# Designing a minibinder against holo-[acyl-carrier-protein] synthase

Our target is holo-[acyl-carrier-protein] synthase from a Syntrophomonadaceae bacterium.

Target sequence: MIGIDLIEIERLKAAMLRTGRFKTRVFTPDEISYCESKANPYQSFAARFAAREAFRKLHPSFTAGIQYHEVEVAVGPEGRPFFKLHGEALVRVEKLNIGHIDLSLSHAGDYAMAAAVAVVEYKGG

Starting binder: SSELEKEIKKLEKEQKETAKEIQKKLKKLKKLMKKKDDEDDDDDDDDDDDDEDEEKKIKAMYKTLRKLVKKNNKQEEELMALKKALS

Predicted complex (target, then binder):
């Protein structure tokens, strides 16, 4: 299962600057701290928003009833992003027997993009 | 059940080819995005026409990629249904 999303960084920046509640409703405190430590925070925020949209596109059962903060993007020791899932997002992933989700983030120029690949673990018949 | 296993193998092969095409297009899309970011280097003589052309290429590639992703996910759902019927 694959989900992708492409977002204009300036569009996300405008939404965030319009109201501070957008940032805190969408992103976890750890994500905010990480993104704001970067020289260009809005690229990192846009990539993480794109990651949430890519996650929702993995499967029809992910399109509703999952809150933004349930699909957290964390960073591993080598700087590799991965999903840290909470609540309903975690429950639905487990129901589909998804063993892991590979996450790729990119930002360049005006755009940020996320790609998510969910690997379903086969149950022997 | 031999017919069902045959169909599963065929569909797995088709999905693998779709996934390869997705990976190829995704790498190309990432290069297009980076090319726009690098335009401030040696070719800072670019004007508004060049920016619009690159944006159109990015959006067109994304649209193509979205279609391939939908195809892959439909193939996955079909595989899950066939494997359930086998068990």
């Amino acid at each position: 299962m694959i989900g992708i999303d492409l977002i204009e960084i300036e569009r996300l920046k405008a939404a965030m600057l319009r109201t501070g509640r957008f940032k805190t409703r969408v992103f976890t405190p750890d994500e905010i701290s990480y993104c704001e430590s970067k020289a260009n925070p809005y690229q990192s925020f846009a990539a993480r928003f794109a990651a949430r949209e890519a996650f929702r596109k993995l499967h029809p059962s992910f399109t509703a009833g999952i809150q933004y903060h349930e699909v957290e993007v964390a960073v591993g020791p080598e700087g590799r992003p991965f999903f840290k899932l909470h609540g309903e997002a975690l429950v639905r992933v487990e129901k589909l027997n998804i063993g892991h989700i590979d996450l790729s983030l990119s930002h360049a120029g005006d755009y940020a993009m996320a790609a998510a690949v969910a690997v379903v673990e086969y149950k022997g018949g | 059940s031999s017919e069902l296993e045959k169909e599963i193998k065929k569909l797995e092969k088709e999905q693998k080819e779709t996934a390869k095409e997705i990976q190829k297009k995704l790498k190309k899309l990432k290069k297009l995005m980076k090319k726009k970011d690098d335009e401030d280097d040696d070719d800072d003589d670019d004007d508004d026409d060049d920016d619009e052309d690159e944006e159109k290429k990015i959006k067109a590639m994304y649209k193509t990629l979205r279609k391939l992703v939908k195809k892959n996910n439909k193939q996955e759902e079909e595989l899950m249904a066939l494997k359930k019927a086998l068990s």

Every structure and outcome here is a computed prediction, untested by experiment.

## Step 1: K34L + L65I + R66Y

We begin with three binder residues. K34, in the first helix, grazes the target's A108. In the second helix, L65 and R66 rest on target I4, with R66 near the like-charged target K57.

Predicted binding is weaker, so we keep the starting sequence. L34 packs on A108 and the other two still touch I4, but binder M33 loses target M113. That loss may matter, though we cannot blame any one mutation.

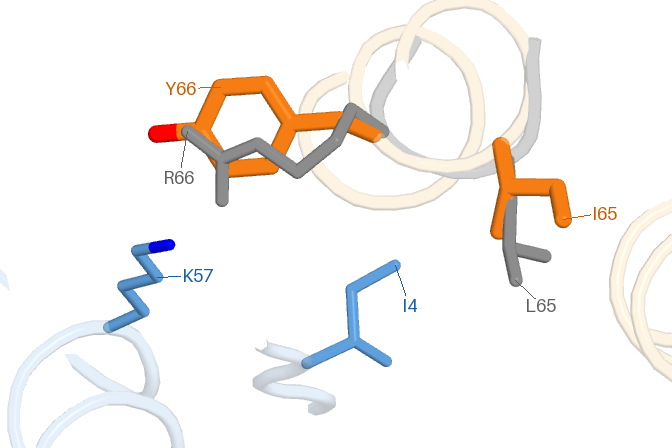
R66Y and L65I near target I4 and K57, with old side chains gray, new ones orange and target residues blue. Each close-up shows one of several predicted models, with close polar atoms joined by dashes; only those that persist from model to model count as bonds in the text.

## Step 2: E76V

Farther along the binder's second helix, E76 lies against target M1.

The modelled interaction gets stronger, and this becomes the parent sequence. V76 only brushes M1, while binder M80 now reaches target V120. This greasy patch probably prefers a nonpolar neighbor to a charge.

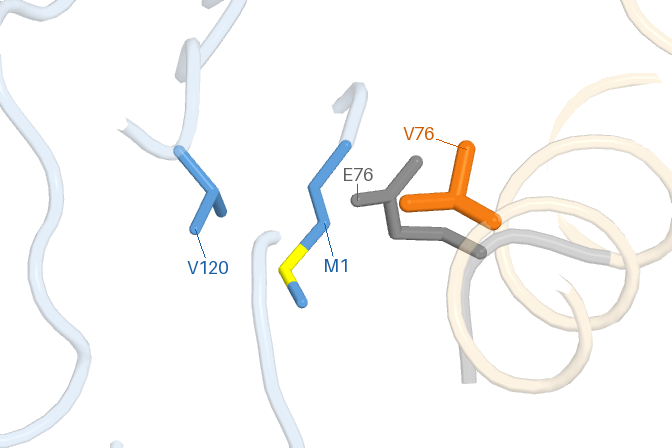
E76V with target M1 and V120.

## Step 3: K34M + Y62V + N73E

Binder K34 skims target A108. Y62 covers target I4, D5 and L6 and hydrogen-bonds to the I4 backbone. N73 touches target M1 and bonds to the I2 backbone.

Predicted binding is far weaker, and we discard the set. No reliable pose emerges. Losing the side chains that grip the target strand's backbone is a plausible cause.

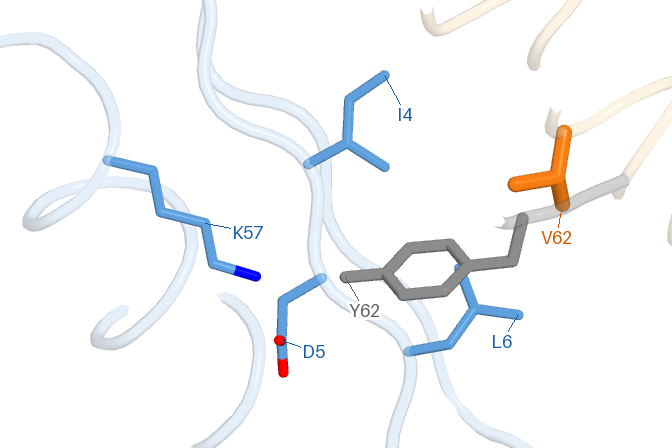
Y62V with target I4, D5, L6 and K57.

## Step 4: Y62L

Now we change binder Y62 alone, replacing the ring that spans target I4 to L6 with leucine.

This is predicted to be very harmful, and the tyrosine stays. L62 retains only L6, and a new bond from binder E77 to target H59 does not compensate. Leucine apparently cannot replace the ring's reach and hydrogen-bonding hydroxyl.

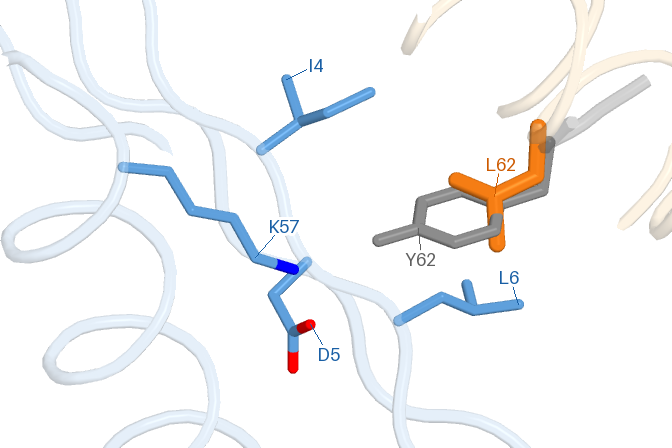
Y62L with target I4, D5, L6 and K57.

## Step 5: D37E + E55R + M80L

Binder D37 touches target A108 and G109, bonding to the G109 backbone. E55 bonds to target Y111 but sits near the like-charged target E8. M80 rests on target V120.

Predicted binding is stronger, so all three go forward. R55 forms a salt bridge with target D110, E37 keeps only A108, and L80 holds V120, while binder M33 loses target L6. Reversing a charge near acidic residues is a likely contributor, although it is not tested alone.

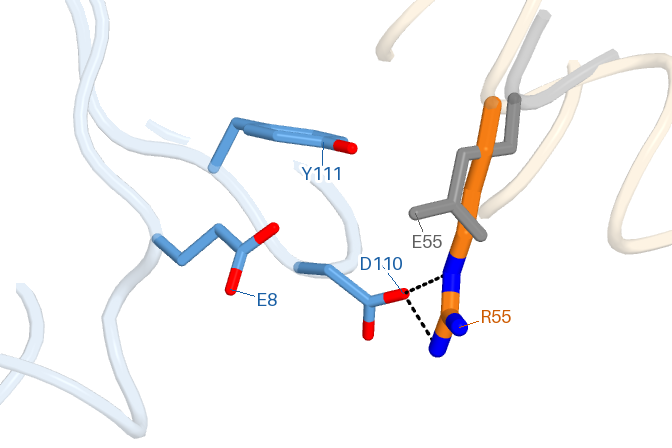
E55R with target E8, D110 and Y111.

## Step 6: V69S

Midway along the binder's second helix, V69 packs against target I2 and I4.

The mutation is predicted to be helpful and joins the parent sequence. S69 keeps only I2, and binder R66 also leaves I4. But look at the rest of the binder: L26 gains target I4, M33 gains H107, and N73 bonds to the K57 backbone. A smaller side chain may let the helices settle differently.

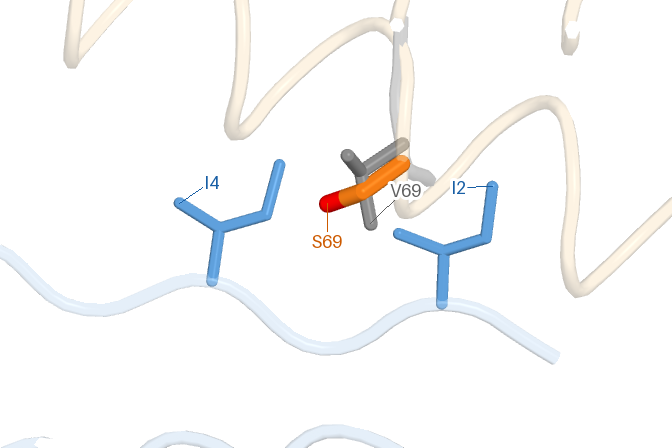
V69S with target I2 and I4.

## Step 7: K34R + R66K + N72Q

These are all conservative swaps. Binder K34 grazes target A108, R66 lies against target K57, and N72 packs on target I2.

The modelled interaction gets weaker, and we keep the parent sequence. Each replacement makes only glancing contact with its partner, and binder S69 loses I2. Looser packing around I2 could explain the decline.

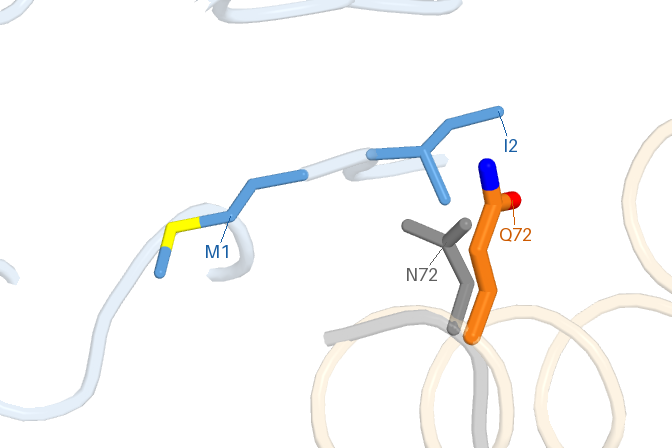
N72Q with target M1 and I2.

## Step 8: M33I + R66Q + S87F

Binder M33 spreads across target H107, A108, Y111 and M113. R66 sits against target K57, and the terminal S87 bonds to target Y122.

Predicted binding is weaker, so none is kept. Q66 bonds to the target's I4 backbone, F87 packs on Y122 and G124, and binder Y62 gains a bond to D5. However, I33 loses H107 and M113, suggesting that methionine's flexible reach may outweigh those gains.

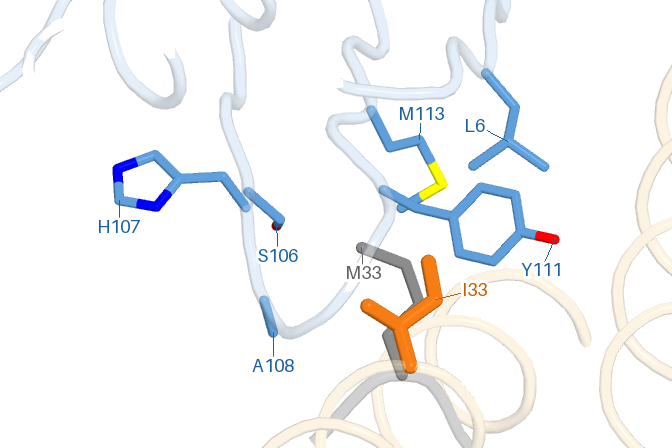
M33I with target L6, S106, H107, A108, Y111 and M113.

## Step 9: K30Q

In the binder's first helix, K30 hydrogen-bonds to target S104 and leans on M113.

The swap is predicted to be harmless but brings no clear gain, so K30 remains. Q30 keeps M113 without the S104 bond, which suggests that bond is dispensable.

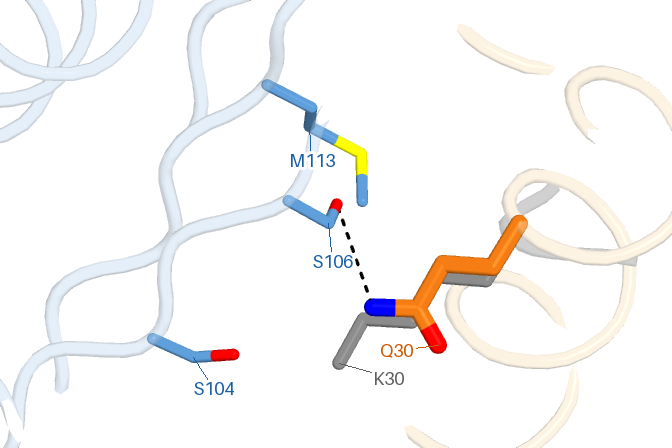
K30Q with target S104, S106 and M113.

## Step 10: D50K

Next we reverse the charge of D50, a residue in the binder's second helix with no lasting target contact.

Predicted binding is essentially unchanged, and the parent sequence stands. K50 finds no partner either, presumably leaving its charge little to act on.

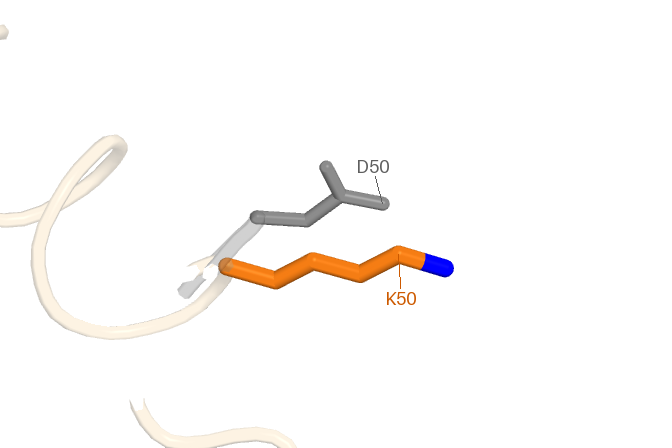
D50K, with no target residue close enough to draw.

## Step 11: L26R + S69L + S87M

Binder L26 nestles against target I4, M113 and A115. S69 touches target I2, and S87 bonds to target Y122.

The modelled interaction gets much weaker, and we drop all three. There is no trustworthy pose to inspect. Arginine would put a charge into a hydrophobic patch and leucine might crowd position 69, but we cannot separate their effects.

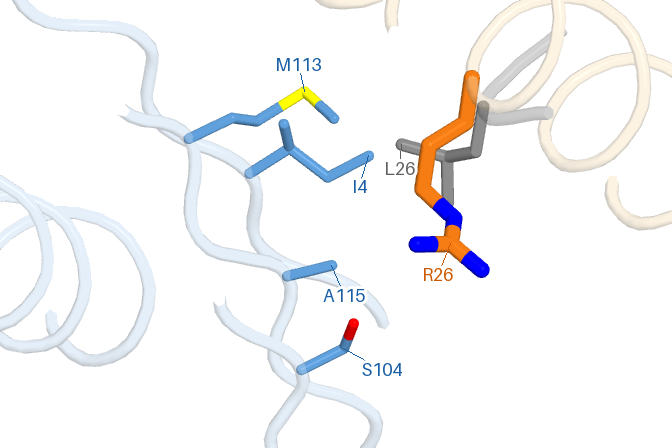
L26R with target I4, S104, M113 and A115.

## Step 12: K34R + E37Q + L65I

Here binder K34 brushes target A108, E37 packs on A108 and G109, and L65 rests on I4.

Predicted binding holds about level, so we stay with the parent sequence. R34 and I65 behave like their predecessors, Q37 lets go of the target, and binder L26 loses target A115. Those lost contacts seem to matter little here.

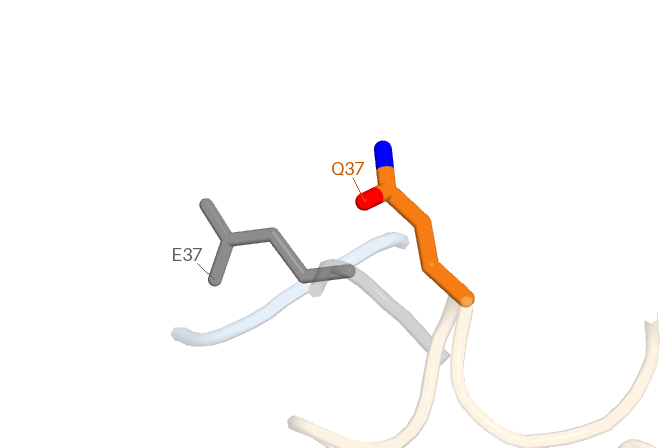
E37Q, with the old binder laid onto the new pose and no target residue close enough to draw.

## Step 13: R55L + Y62M + S69N

Binder R55 pairs with target D110, and S69 touches I2. Y62 covers target I4 to L6 while bonding to the I4 backbone and to K57.

Together these are predicted to be very harmful, and none is retained. No dependable pose results. Removing the tyrosine could be enough, given step 4, though the other mutations may contribute.

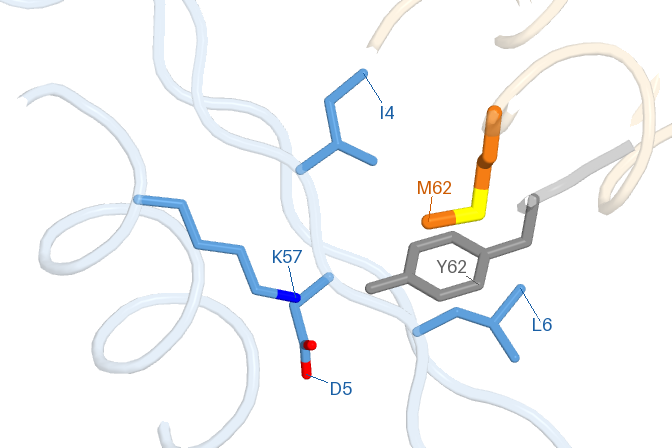
Y62M with target I4, D5, L6 and K57.

## Step 14: K34Q + K36L + D40Q

We turn to the far end of the binder's first helix. K34 grazes target A108, while K36 and D40 have no persistent contacts in the parent sequence.

The modelled interaction gets stronger, and we adopt the set. L36 packs on target G109, D110 and Y111, Q40 bonds to D110, and Q34 still only skims A108. Binder E37 gains a bond to the G109 backbone, although binder K59 loses a salt bridge with target E8. Better coverage of this target loop probably accounts for the gain.

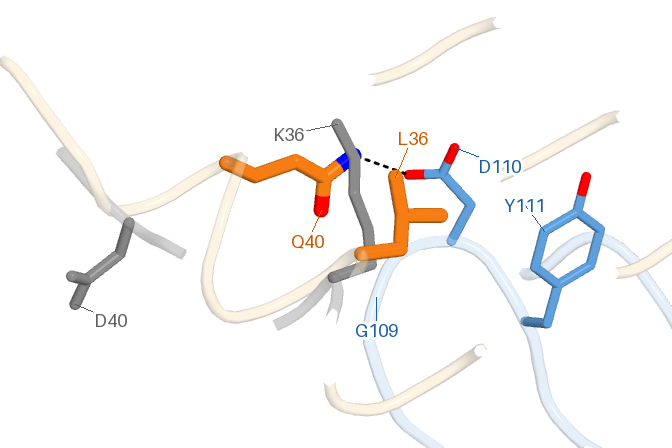
K36L and D40Q with target G109, D110 and Y111.

## Step 15: E14Q + K74D + E77M

Binder E14 and K74 make no stable contact with the target. E77 touches target M1 and bonds to H59.

Predicted binding hardly moves, and the parent sequence is retained. Q14 and D74 remain unengaged, while M77 packs on target M1 and P60, perhaps trading a hydrogen bond for packing of similar value.

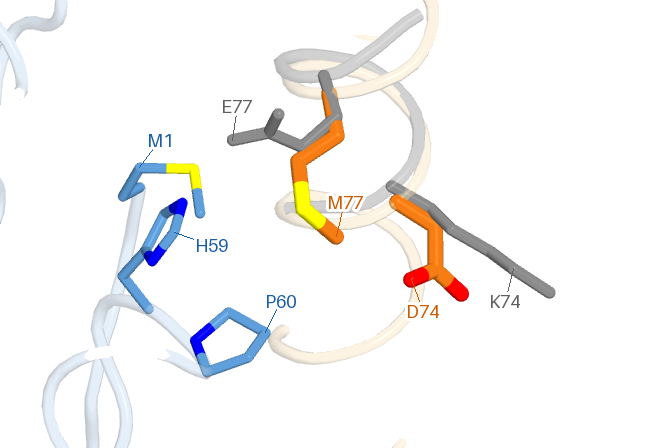
E77M and K74D with target M1, H59 and P60.

## Step 16: Y62T

Threonine now replaces binder Y62, which lies over target I4 to L6 and bonds to the I4 backbone and K57.

Predicted binding is much weaker, so we keep Y62. T62 touches only L6, binder R66 loses target K57, and binder E77 loses its bond to H59. A hydroxyl on so short a side chain apparently cannot reach the tyrosine's partners.

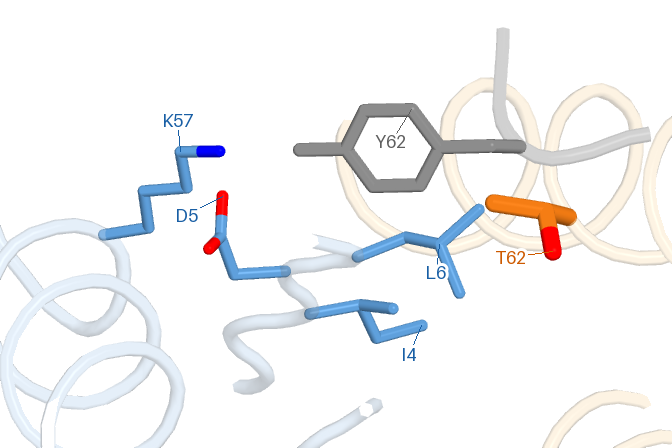
Y62T with target I4, D5, L6 and K57.

## Step 17: M33D + E37R + R66S

Binder M33 covers target S106 to A108, Y111 and M113. E37 packs on A108 and G109 and bonds to the G109 backbone, while R66 rests against target K57.

The modelled interaction gets far weaker, and the mutations are discarded. D33 keeps only S106, R37 just brushes H107, and S66 disengages. Binder L26 loses target I4, and L36 shifts from D110 and Y111 to A108. A short acid in place of methionine plausibly disrupts this largely nonpolar patch, though it is not the only change.

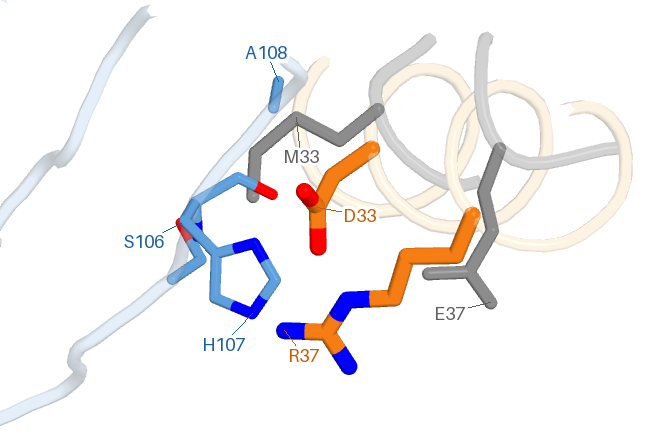
M33D and E37R with target S106, H107 and A108, the old binder laid onto the new pose.

## What this target wants

Our best design comes from step 14 and carries K34Q + K36L + D37E + D40Q + E55R + V69S + E76V + M80L. Its interface is confidently modelled, and its predicted binding is far stronger than at the start.

Final binder: SSELEKEIKKLEKEQKETAKEIQKKLKKLKKLMQKLEDEQDDDDDDDDDDDEDERKKIKAMYKTLRKLSKKNNKQVEELLALKKALS

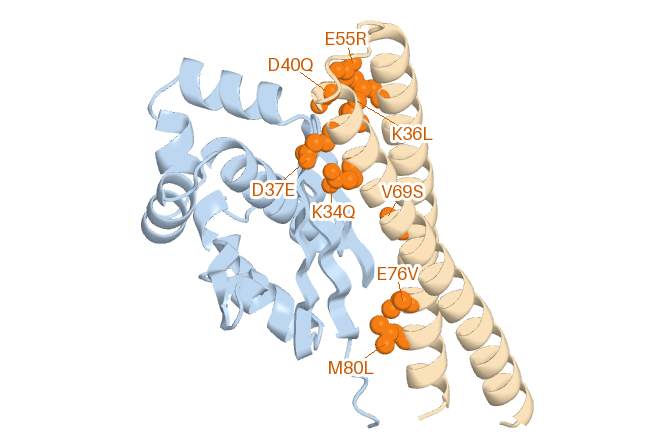
The final complex, with the target pale blue, the binder pale orange and side chains that differ from the start as orange spheres.

So what do the predictions favor? Above all, they favor tyrosine at binder position 62, lying across target I4 to L6 and hydrogen-bonding there. Beside it, they favor hydrophobic L26 and flexible M33 on the face around target M113, although the evidence for those comes from combined mutations.

Along the target's first strand, the models prefer a small serine at binder 69 and valine over glutamate at 76. Binder N72 and N73 hold target I2, and L80 covers V120 and Y122. Around the target's D110 loop, the favored combination is binder L36 for packing, Q40 for a hydrogen bond and R55 for a salt bridge. Binder positions 30, 50 and 77 appear tolerant of the swaps tried.

The predictions argue against replacing Y62 with a smaller side chain. More tentatively, they warn against charges at binder 26 or 33 and added bulk at 69.